Designing a minibinder for a RES domain protein

The target is a RES domain-containing protein from a Gammaproteobacteria bacterium, and the sequence shown may be one domain of it. Its binding site is made mostly of loops and helices, with many basic side chains and several aromatic ones.

Target sequence: MTTVYRLTKRRHQSEIFSGRGGLHASGRWTRRGHRVIYTSGSIALAVLEYTLNYKHRGWVPASVIASAEWPDDLKVETVAIDRLPKNWSNAEAPPALQELGRVWLERLETAVLQVPSAVVVEEWNFLLNPAHPDFRRLQLSPPRPYSFDRRLARARKR

Starting minibinder, 74 residues: MSKKEKIKKKMKEYKQEMKNHEKLLQELVGKYNEAKLKGDNKDKEEELKYKIKDHIKDMKELAEEVKQFIKENQ

Predicted starting complex, target first:
């Protein structure tokens, strides 16, 4: 069993695994306009990835966390770091990464794309395609409130 | 900590949270205006417009939460 984690705003909790956020926002590996779900291989990584979106003034909105898990026999496509352009982990990602995600979504060969984290390059993030038939094989947890340690959301002390 | 001190602390936290929301809104609007002036990336304009609308809904939810807290502690 592989388990992955996602945080979102409490107001969006009913949509945490819908992929609708991808219709309105691009990410490192996908352009705006596609249903896609970004998840992380650990709670710690998910928290790091999420709080970077709110790094100013130490504030994070009321949030929830949920998990998705699947059996080890579910087919997963992996993006190898050594096949990526050198600047793949830059804060502003090269367009080539979004092209990889676009191709993965359109081929519809796997429900899961395993990608390296640009935040912790030794660890993995996982993109989920809710349009793929194998997505039904994922067991999704209900969302639960997530309380951040104040130091994680806090502006630099003076 | 007394009940009065807890209420005062929470109100201070709400005031700070509202200030943080105002700053984020200013940053998003600034980015949107900048993208609109450049005019070379319509997807970025739409993404920022969506983020602004979504953020305004967050601010409305916070305002209702503060309003309810005041009502319950008068």
């Amino acid at each position: 069993m592989t388990t992955v984690y996602r945080l979102t705003k409490r107001r969006h909790q009913s949509e945490i695994f819908s992929g609708r956020g991808g219709l309105h926002a691009s990410g490192r590996w996908t352009r705006r306009g596609h249903r896609v779900i970004y998840t992380s291989g650990s709670i710690a990584l998910a928290v790091l990835e999420y709080t970077l979106n709110y790094k100013h003034r130490g504030w994070v909105p009321a949030s929830v966390i949920a998990s998705a898990e699947w059996p080890d026999d579910l087919k997963v496509e992996t993006v190898a770091i050594d096949r990526l352009p050198k600047n793949w982990s830059n804060a502003e990602a090269p367009p080539a990464l979004q092209e990889l995600g676009r191709v993965w979504l359109e081929r519809l060969e796997t429900a899961v794309l395993q990608v390296p984290s640009a935040v912790v390059v030794e660890e993995w993030n996982f993109l989920l395609n809710p349009a793929h038939p194998d997505f039904r094989r994922l067991q999704l947890s209900p969302p639960r409130p997530y309380s951040f340690d104040r130091r994680l959301a806090r502006a630099r002390k003076r | 900590m007394s009940k009065k001190e807890k209420i005062k602390k929470k109100m201070k936290e709400y005031k700070q949270e509202m200030k943080n929301h105002e700053k984020l809104l200013q940053e998003l609007v600034g980015k949107y205006n900048e993208a609109k002036l450049k005019g070379d990336n319509k997807d970025k304009e739409e993404e920022l417009k969506y983020k602004i609308k979504d953020h305004i809904k967050d601010m409305k939810e916070l305002a209702e939460e503060v309003k309810q807290f005041i009502k319950e502690n008068q």

In the starting design, binder helix 1 lies against target W59, while helix 2 runs past target K9, R11 and H12 toward target H24, A25, S26 and R32. All structures and binding effects here are computed by a model, and none is measured. Each mutant is made from the running best and compared with it, beginning with the starting design.

What happens with E17->R in helix 1 and D54->G, D58->E and E65->F in helix 2?

Result: The mutant is far less likely to bind, by the model, and is dropped. It cannot be placed reliably, so its contacts are unknown. Binder D54 and D58 originally form salt bridges with target K9 and R11, and binder E65 with target R10. Losing negative charge near this basic surface is a plausible cause, though no substitution is isolated.

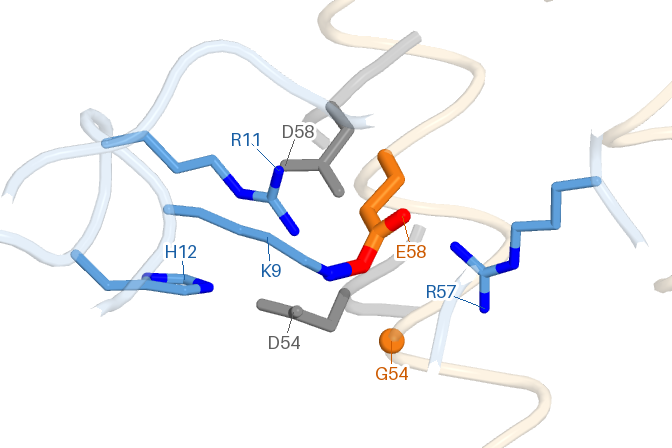
D58->E and D54->G near target K9, R11, H12 and R57, with old side chains gray, new ones orange and target residues blue. Each close-up shows one of several predicted models, with close polar atoms joined by dashes; the description keeps to bonds found in a majority of the models.

How does the charge reversal E27->K in helix 1 fare?

Result: Predicted binding is about the same, and the starting design stays. The glutamate only grazes target H56, and the lysine has no lasting contact, suggesting a peripheral position.

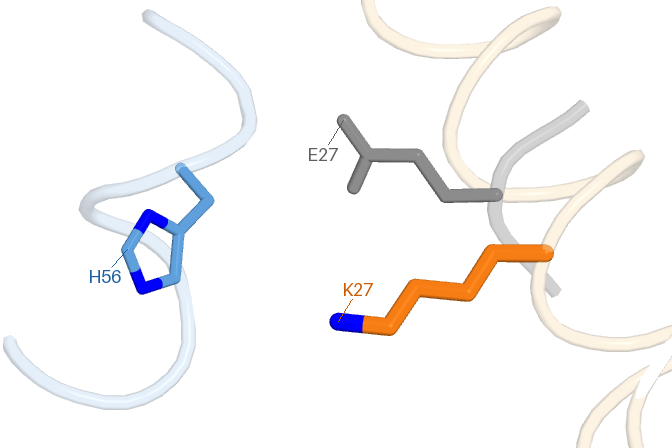
E27->K beside target H56.

What does E47->L in helix 2 do?

Result: It is predicted to weaken binding greatly and is discarded. The glutamate rests against target A25 and hydrogen-bonds to target S26, including its backbone. With leucine, the model finds no dependable arrangement for the complex. A hydrocarbon side chain cannot make those hydrogen bonds, which probably contributes.

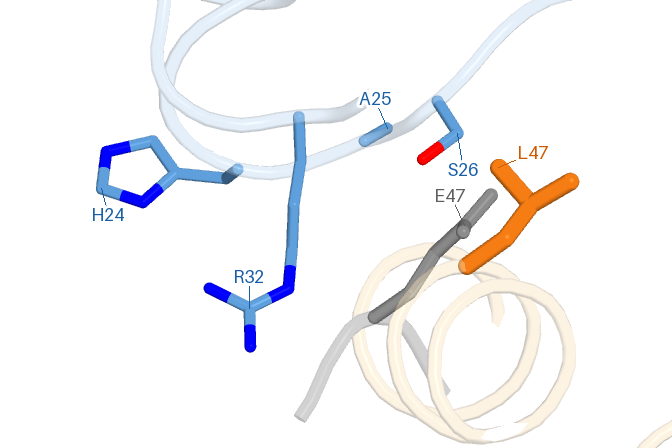
E47->L near target H24, A25, S26 and R32.

What follows from H21->F in helix 1?

Result: The model makes this mutant far more likely to bind, and it becomes the running best. Histidine lies against target W59, while phenylalanine meets both target W59 and R57. Its larger, less polar ring may fit better against the tryptophan and the arginine's carbon chain. The binder also shifts, and its E17 gains contact with target G58 and a salt bridge with target R150.

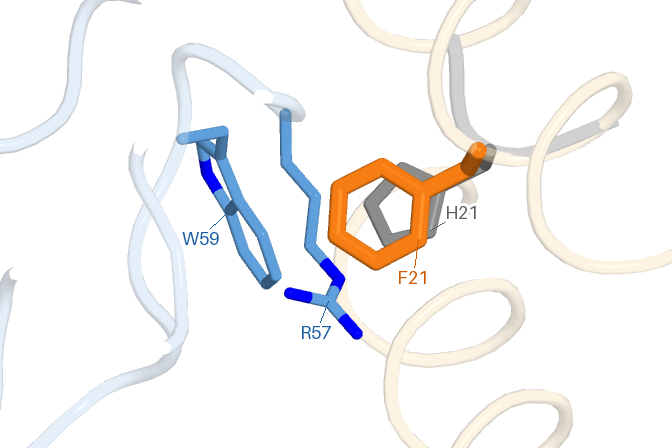
H21->F with target R57 and W59, the old binder laid onto the new pose.

What about H55->Y in helix 2?

Result: Predicted binding weakens sharply, so binder H55 stays. Histidine scarcely reaches target R57, whereas tyrosine presses against it. Elsewhere, binder D58 gains a salt bridge with target R57, but binder E17 loses target G58 and binder E61 loses target P61 and A62. The bulkier ring may make its contact at the expense of the surrounding fit.

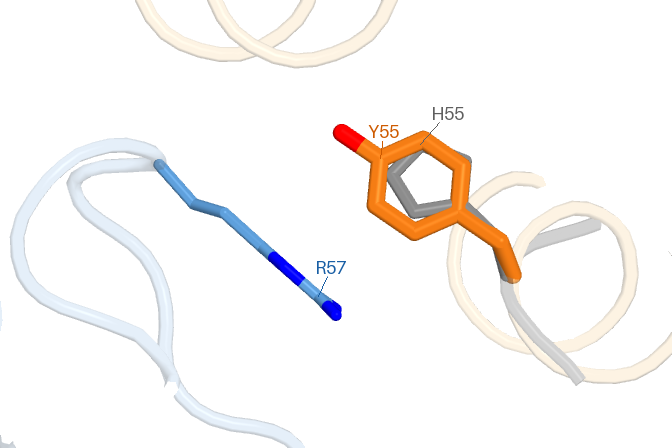
H55->Y beside target R57.

How does the model judge K10->R in helix 1?

Result: The mutant is about as likely to bind, by the model, and is not adopted. The lysine sits near target R150, another positive charge, while the arginine just brushes target W59. Binder E17 loses its salt bridge with target R150 at no evident net cost.

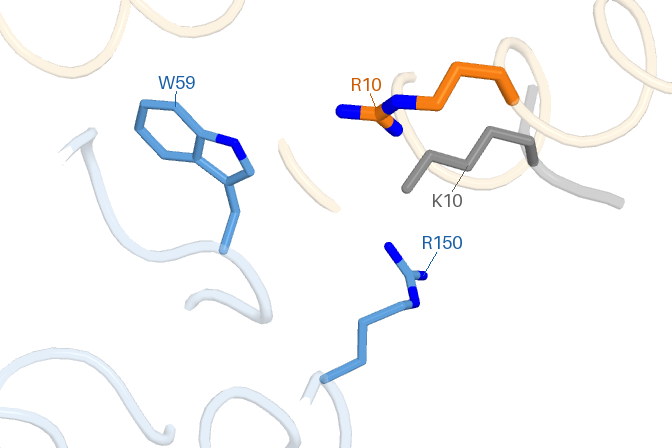
K10->R near target W59 and R150.

What comes of E46->A, E47->D, E61->R and E65->Q, all in helix 2?

Result: Together they are predicted to weaken binding greatly, and none is kept. The binder shifts. Its D47 retains the hydrogen bonds to target S26 and pairs with target R32, which binder A46 now hardly reaches. Binder E61 had a salt bridge with target R11, contact with target W59 and P61, and a hydrogen bond to the backbone of target A62; arginine merely lies against R11. Binder Q65 loses the glutamate's hold on target W59. The losses at 61 and 65 are plausible causes, but are not tested separately.

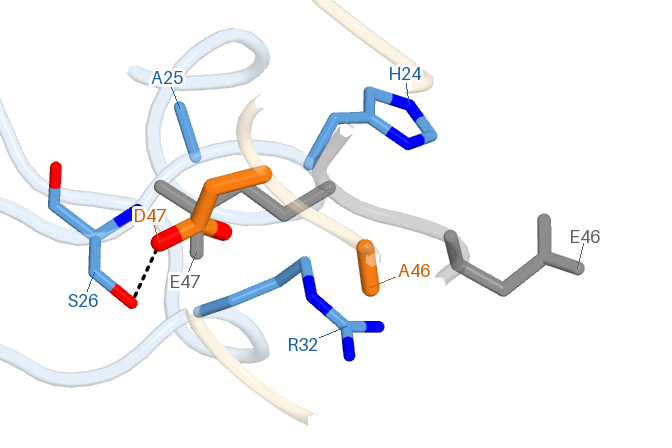
E47->D and E46->A near target H24, A25, S26 and R32.

What if E17->Q in helix 1 joins E47->L, Y50->S and E61->S in helix 2?

Result: Binding becomes far less likely, by the model, and the running best stands. Binder Q17 gives up the salt bridge with target R150 but hydrogen-bonds to the backbone of target G58. Binder L47 leaves target A25 and S26 for target H24, which binder S50 no longer holds. Binder S61 keeps only target W59. The combined loss of polar contacts probably outweighs the gains.

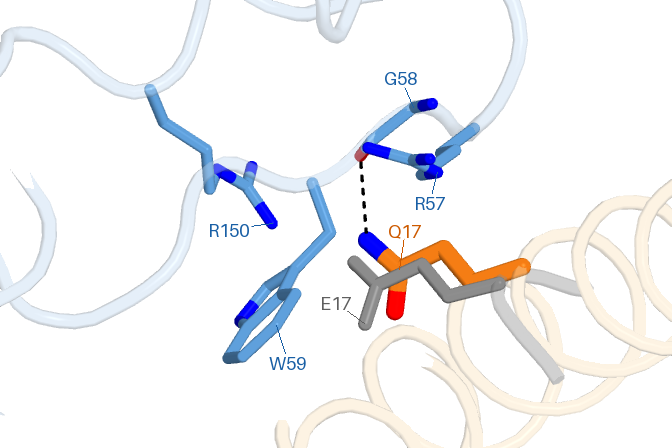
E17->Q near target R57, G58, W59 and R150.

What is the effect of K57->L in helix 2?

Result: Predicted binding hardly changes, and the running best stays. Both side chains lie against target R11, suggesting that a carbon chain is enough for this contact. Binder D58 also gains a hydrogen bond to target Y54.

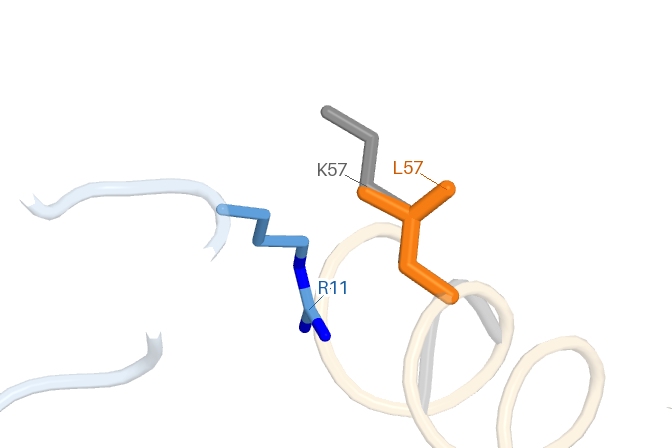
K57->L beside target R11.

How do K10->R and F21->Y in helix 1 fare with D54->E and K57->L in helix 2?

Result: The set is predicted to strengthen binding, and all four pass into the new running best. Binder Y21 keeps the ring contacts with target R57 and W59 and adds a hydrogen bond to the W59 backbone. Binder E54 keeps the salt bridges with target K9 and R11, and this longer acid also touches and hydrogen-bonds to target H12. Binder R10 rests against target R150, and binder L57 against target R11. Since K10->R and K57->L are each neutral alone, the new contacts at 21 and 54 are the likelier explanation, though neither can be credited individually.

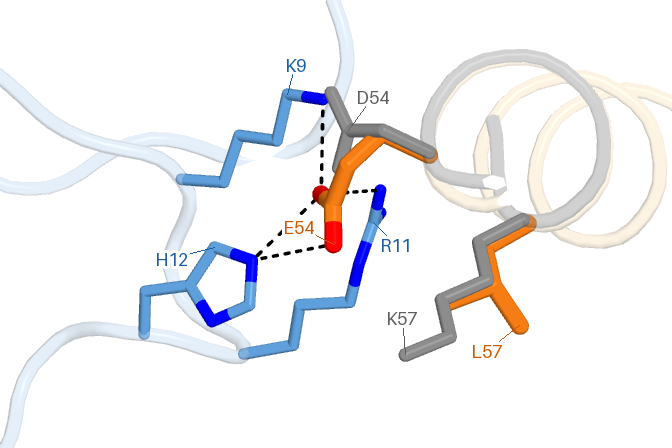
D54->E and K57->L near target K9, R11 and H12.

What happens with N20->Q and Y21->W in helix 1, plus E46->D and E65->I in helix 2?

Result: This mutant is less likely to bind, by the model, and is set aside. Binder W21 spreads onto target Y54 and P61, and its hydrogen bond moves from the backbone of target W59 to that of R57. Binder D46 gains a salt bridge with target R32. However, binder Q20 loses the hydrogen bond to the target R57 backbone, and binder I65 loses the one to target W59. Broader contact may not compensate for those bonds.

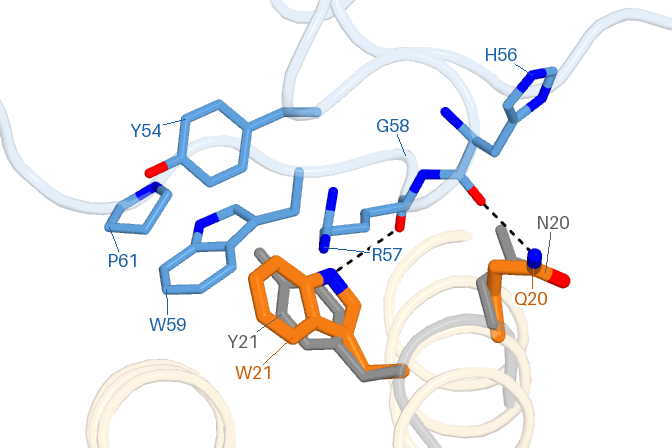
Y21->W and N20->Q near target Y54, H56, R57, G58, W59 and P61.

What does E17->R in helix 1 do alongside E54->D, E61->L and E65->R in helix 2?

Result: A large weakening of binding is predicted, and the mutant is dropped. Binder D54 keeps its salt bridges and hydrogen bonds, but binder L61 only skims target R11, binder R65 leaves target W59, and binder R17 leaves target G58. Binder Y21 also loses its hydrogen bond to the target W59 backbone. Replacing acids with leucine and arginines probably suits this basic site poorly.

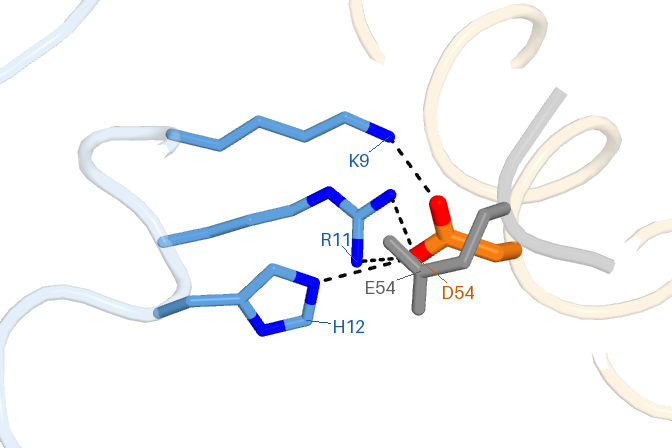
E54->D near target K9, R11 and H12.

What about E17->Y in helix 1 with E47->N, Y50->Q and D58->E in helix 2?

Result: The model expects weaker binding, so the running best holds. Binder Y17 keeps contact with target G58 and W59. Binder E58 trades a salt bridge with target R11 for one with target R57 and hydrogen-bonds to target Y54. Binder N47 and Q50 almost lose touch with target H24 to S26, which may explain part of the decline.

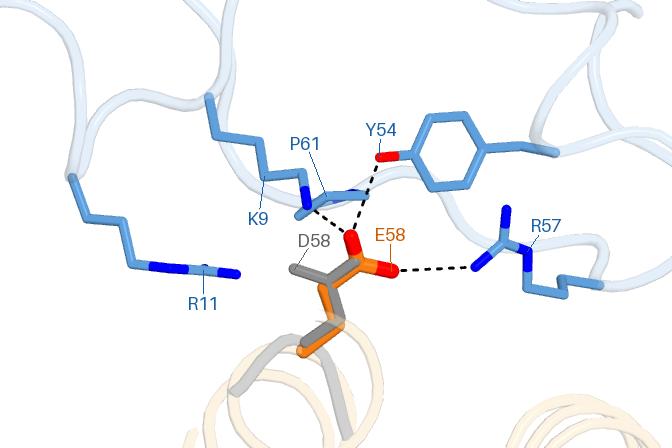
D58->E near target K9, R11, Y54, R57 and P61.

How does N20->R in helix 1 fare with D43->E, L57->R and D58->G in helix 2?

Result: By the model, the mutant is far less likely to bind, and it is discarded. No reliable complex emerges, so only the old contacts offer clues. Glycine cannot replace binder D58 in its salt bridges with target K9 and R11, and it tends to destabilize helices. The new arginines also put positive charge where binder N20 meets target R57 and binder L57 meets target R11.

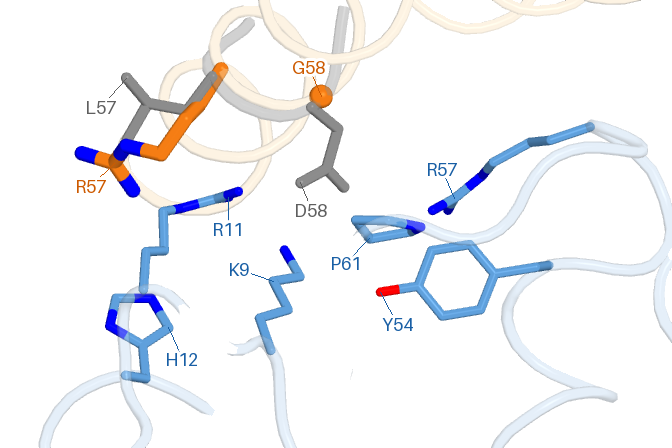
D58->G and L57->R near target K9, R11 and R57, the mutant laid onto the earlier design's pose.

What follows from R10->M in helix 1?

Result: Predicted binding stays level, and binder R10 remains. Methionine keeps the contact with target R150 without the like charge, and binder E17 regains its salt bridge with R150. The contacts do not explain why this brings no gain.

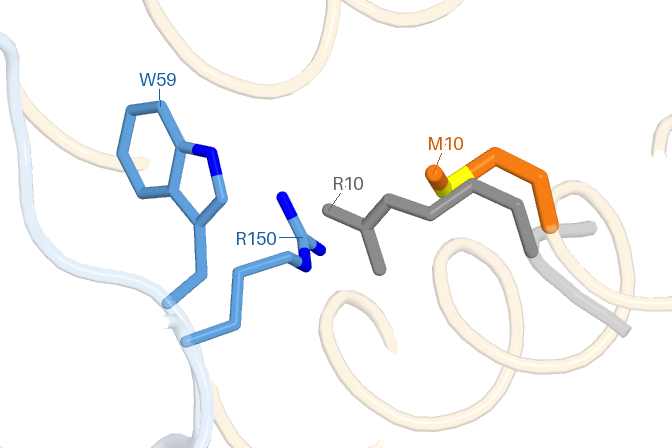
R10->M near target W59 and R150.

What comes of Y21->R in helix 1 with E47->Q, H55->D and E65->M in helix 2?

Result: These substitutions are predicted to weaken binding greatly and are not kept. Binder R21 loses target W59 and brings a positive charge next to target R57. Binder Q47 keeps only the backbone hydrogen bond to target S26, and binder M65 touches target W59 without a hydrogen bond. Binder D55, like the histidine, hardly meets the target. Losing the ring at 21 is a likely contributor, though it is not isolated.

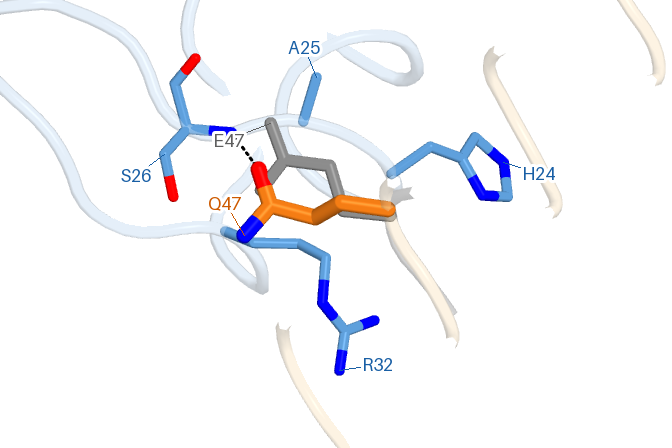
E47->Q near target H24, A25, S26 and R32.

What does R10->Q in helix 1 do?

Result: The model finds binding about equally likely, and the running best is unchanged. Glutamine removes the like charge near target R150 along with most of the contact, suggesting that this position contributes little overall.

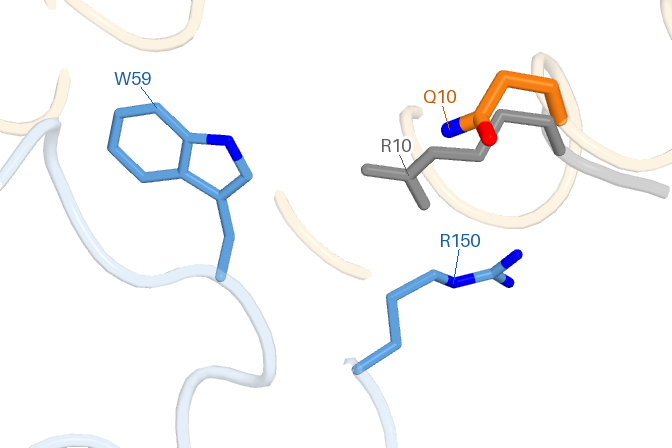
R10->Q near target W59 and R150.

How does H55->A in helix 2 fare?

Result: No clear change in binding is predicted, so the histidine stays. Alanine gives up only a glancing contact with target R57, which appears dispensable.

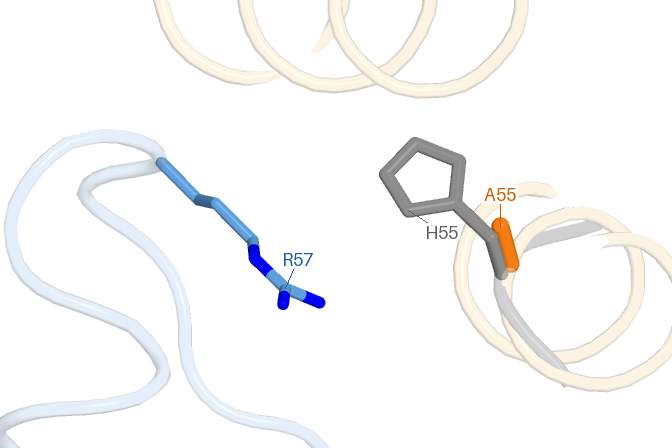
H55->A beside target R57.

The overall best design carries K10->R, H21->Y (by way of phenylalanine), D54->E and K57->L. It is far more likely to bind than the start, by the model, and its interface is predicted with confidence.

Final sequence: MSKKEKIKKRMKEYKQEMKNYEKLLQELVGKYNEAKLKGDNKDKEEELKYKIKEHILDMKELAEEVKQFIKENQ

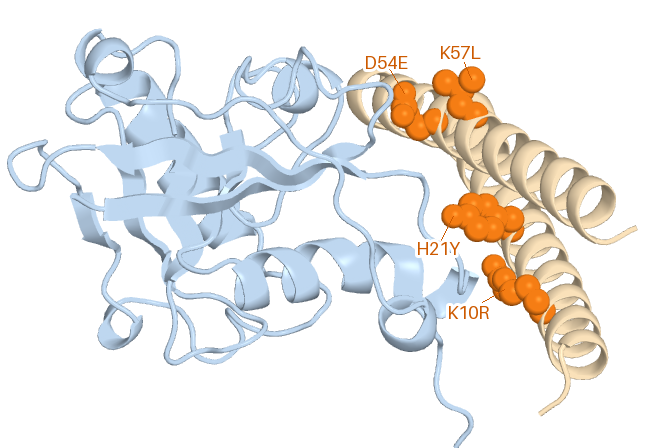
The whole final complex, with the target pale blue, the binder pale orange and side chains that differ from the start as orange spheres.

On helix 1, the predictions favor phenylalanine or tyrosine at binder position 21, against target R57 and W59. Phenylalanine has the support of a single substitution, while tyrosine adds a backbone hydrogen bond within a favorable combination. Tryptophan and arginine there appear only in combinations predicted to bind less well. Binder E17, N20 and L24 fill out the contact with target H56 to W59.

On helix 2, they favor acids that also make specific hydrogen bonds. Binder E47, facing target S26, has the most direct support. Evidence from combined substitutions favors acids at binder 54 and 58 for target K9 and R11, E61 for target R11 and the A62 backbone, and E65 for target W59. Binder Y50 supplies a ring against target H24.

Binder positions 10, 27 and 57 tolerate the single substitutions tried, and 55 accepts alanine. The predictions argue against leucine at 47, a bulky tyrosine at 55, and combinations that replace the interface acids with glycine, hydrophobic or positively charged residues.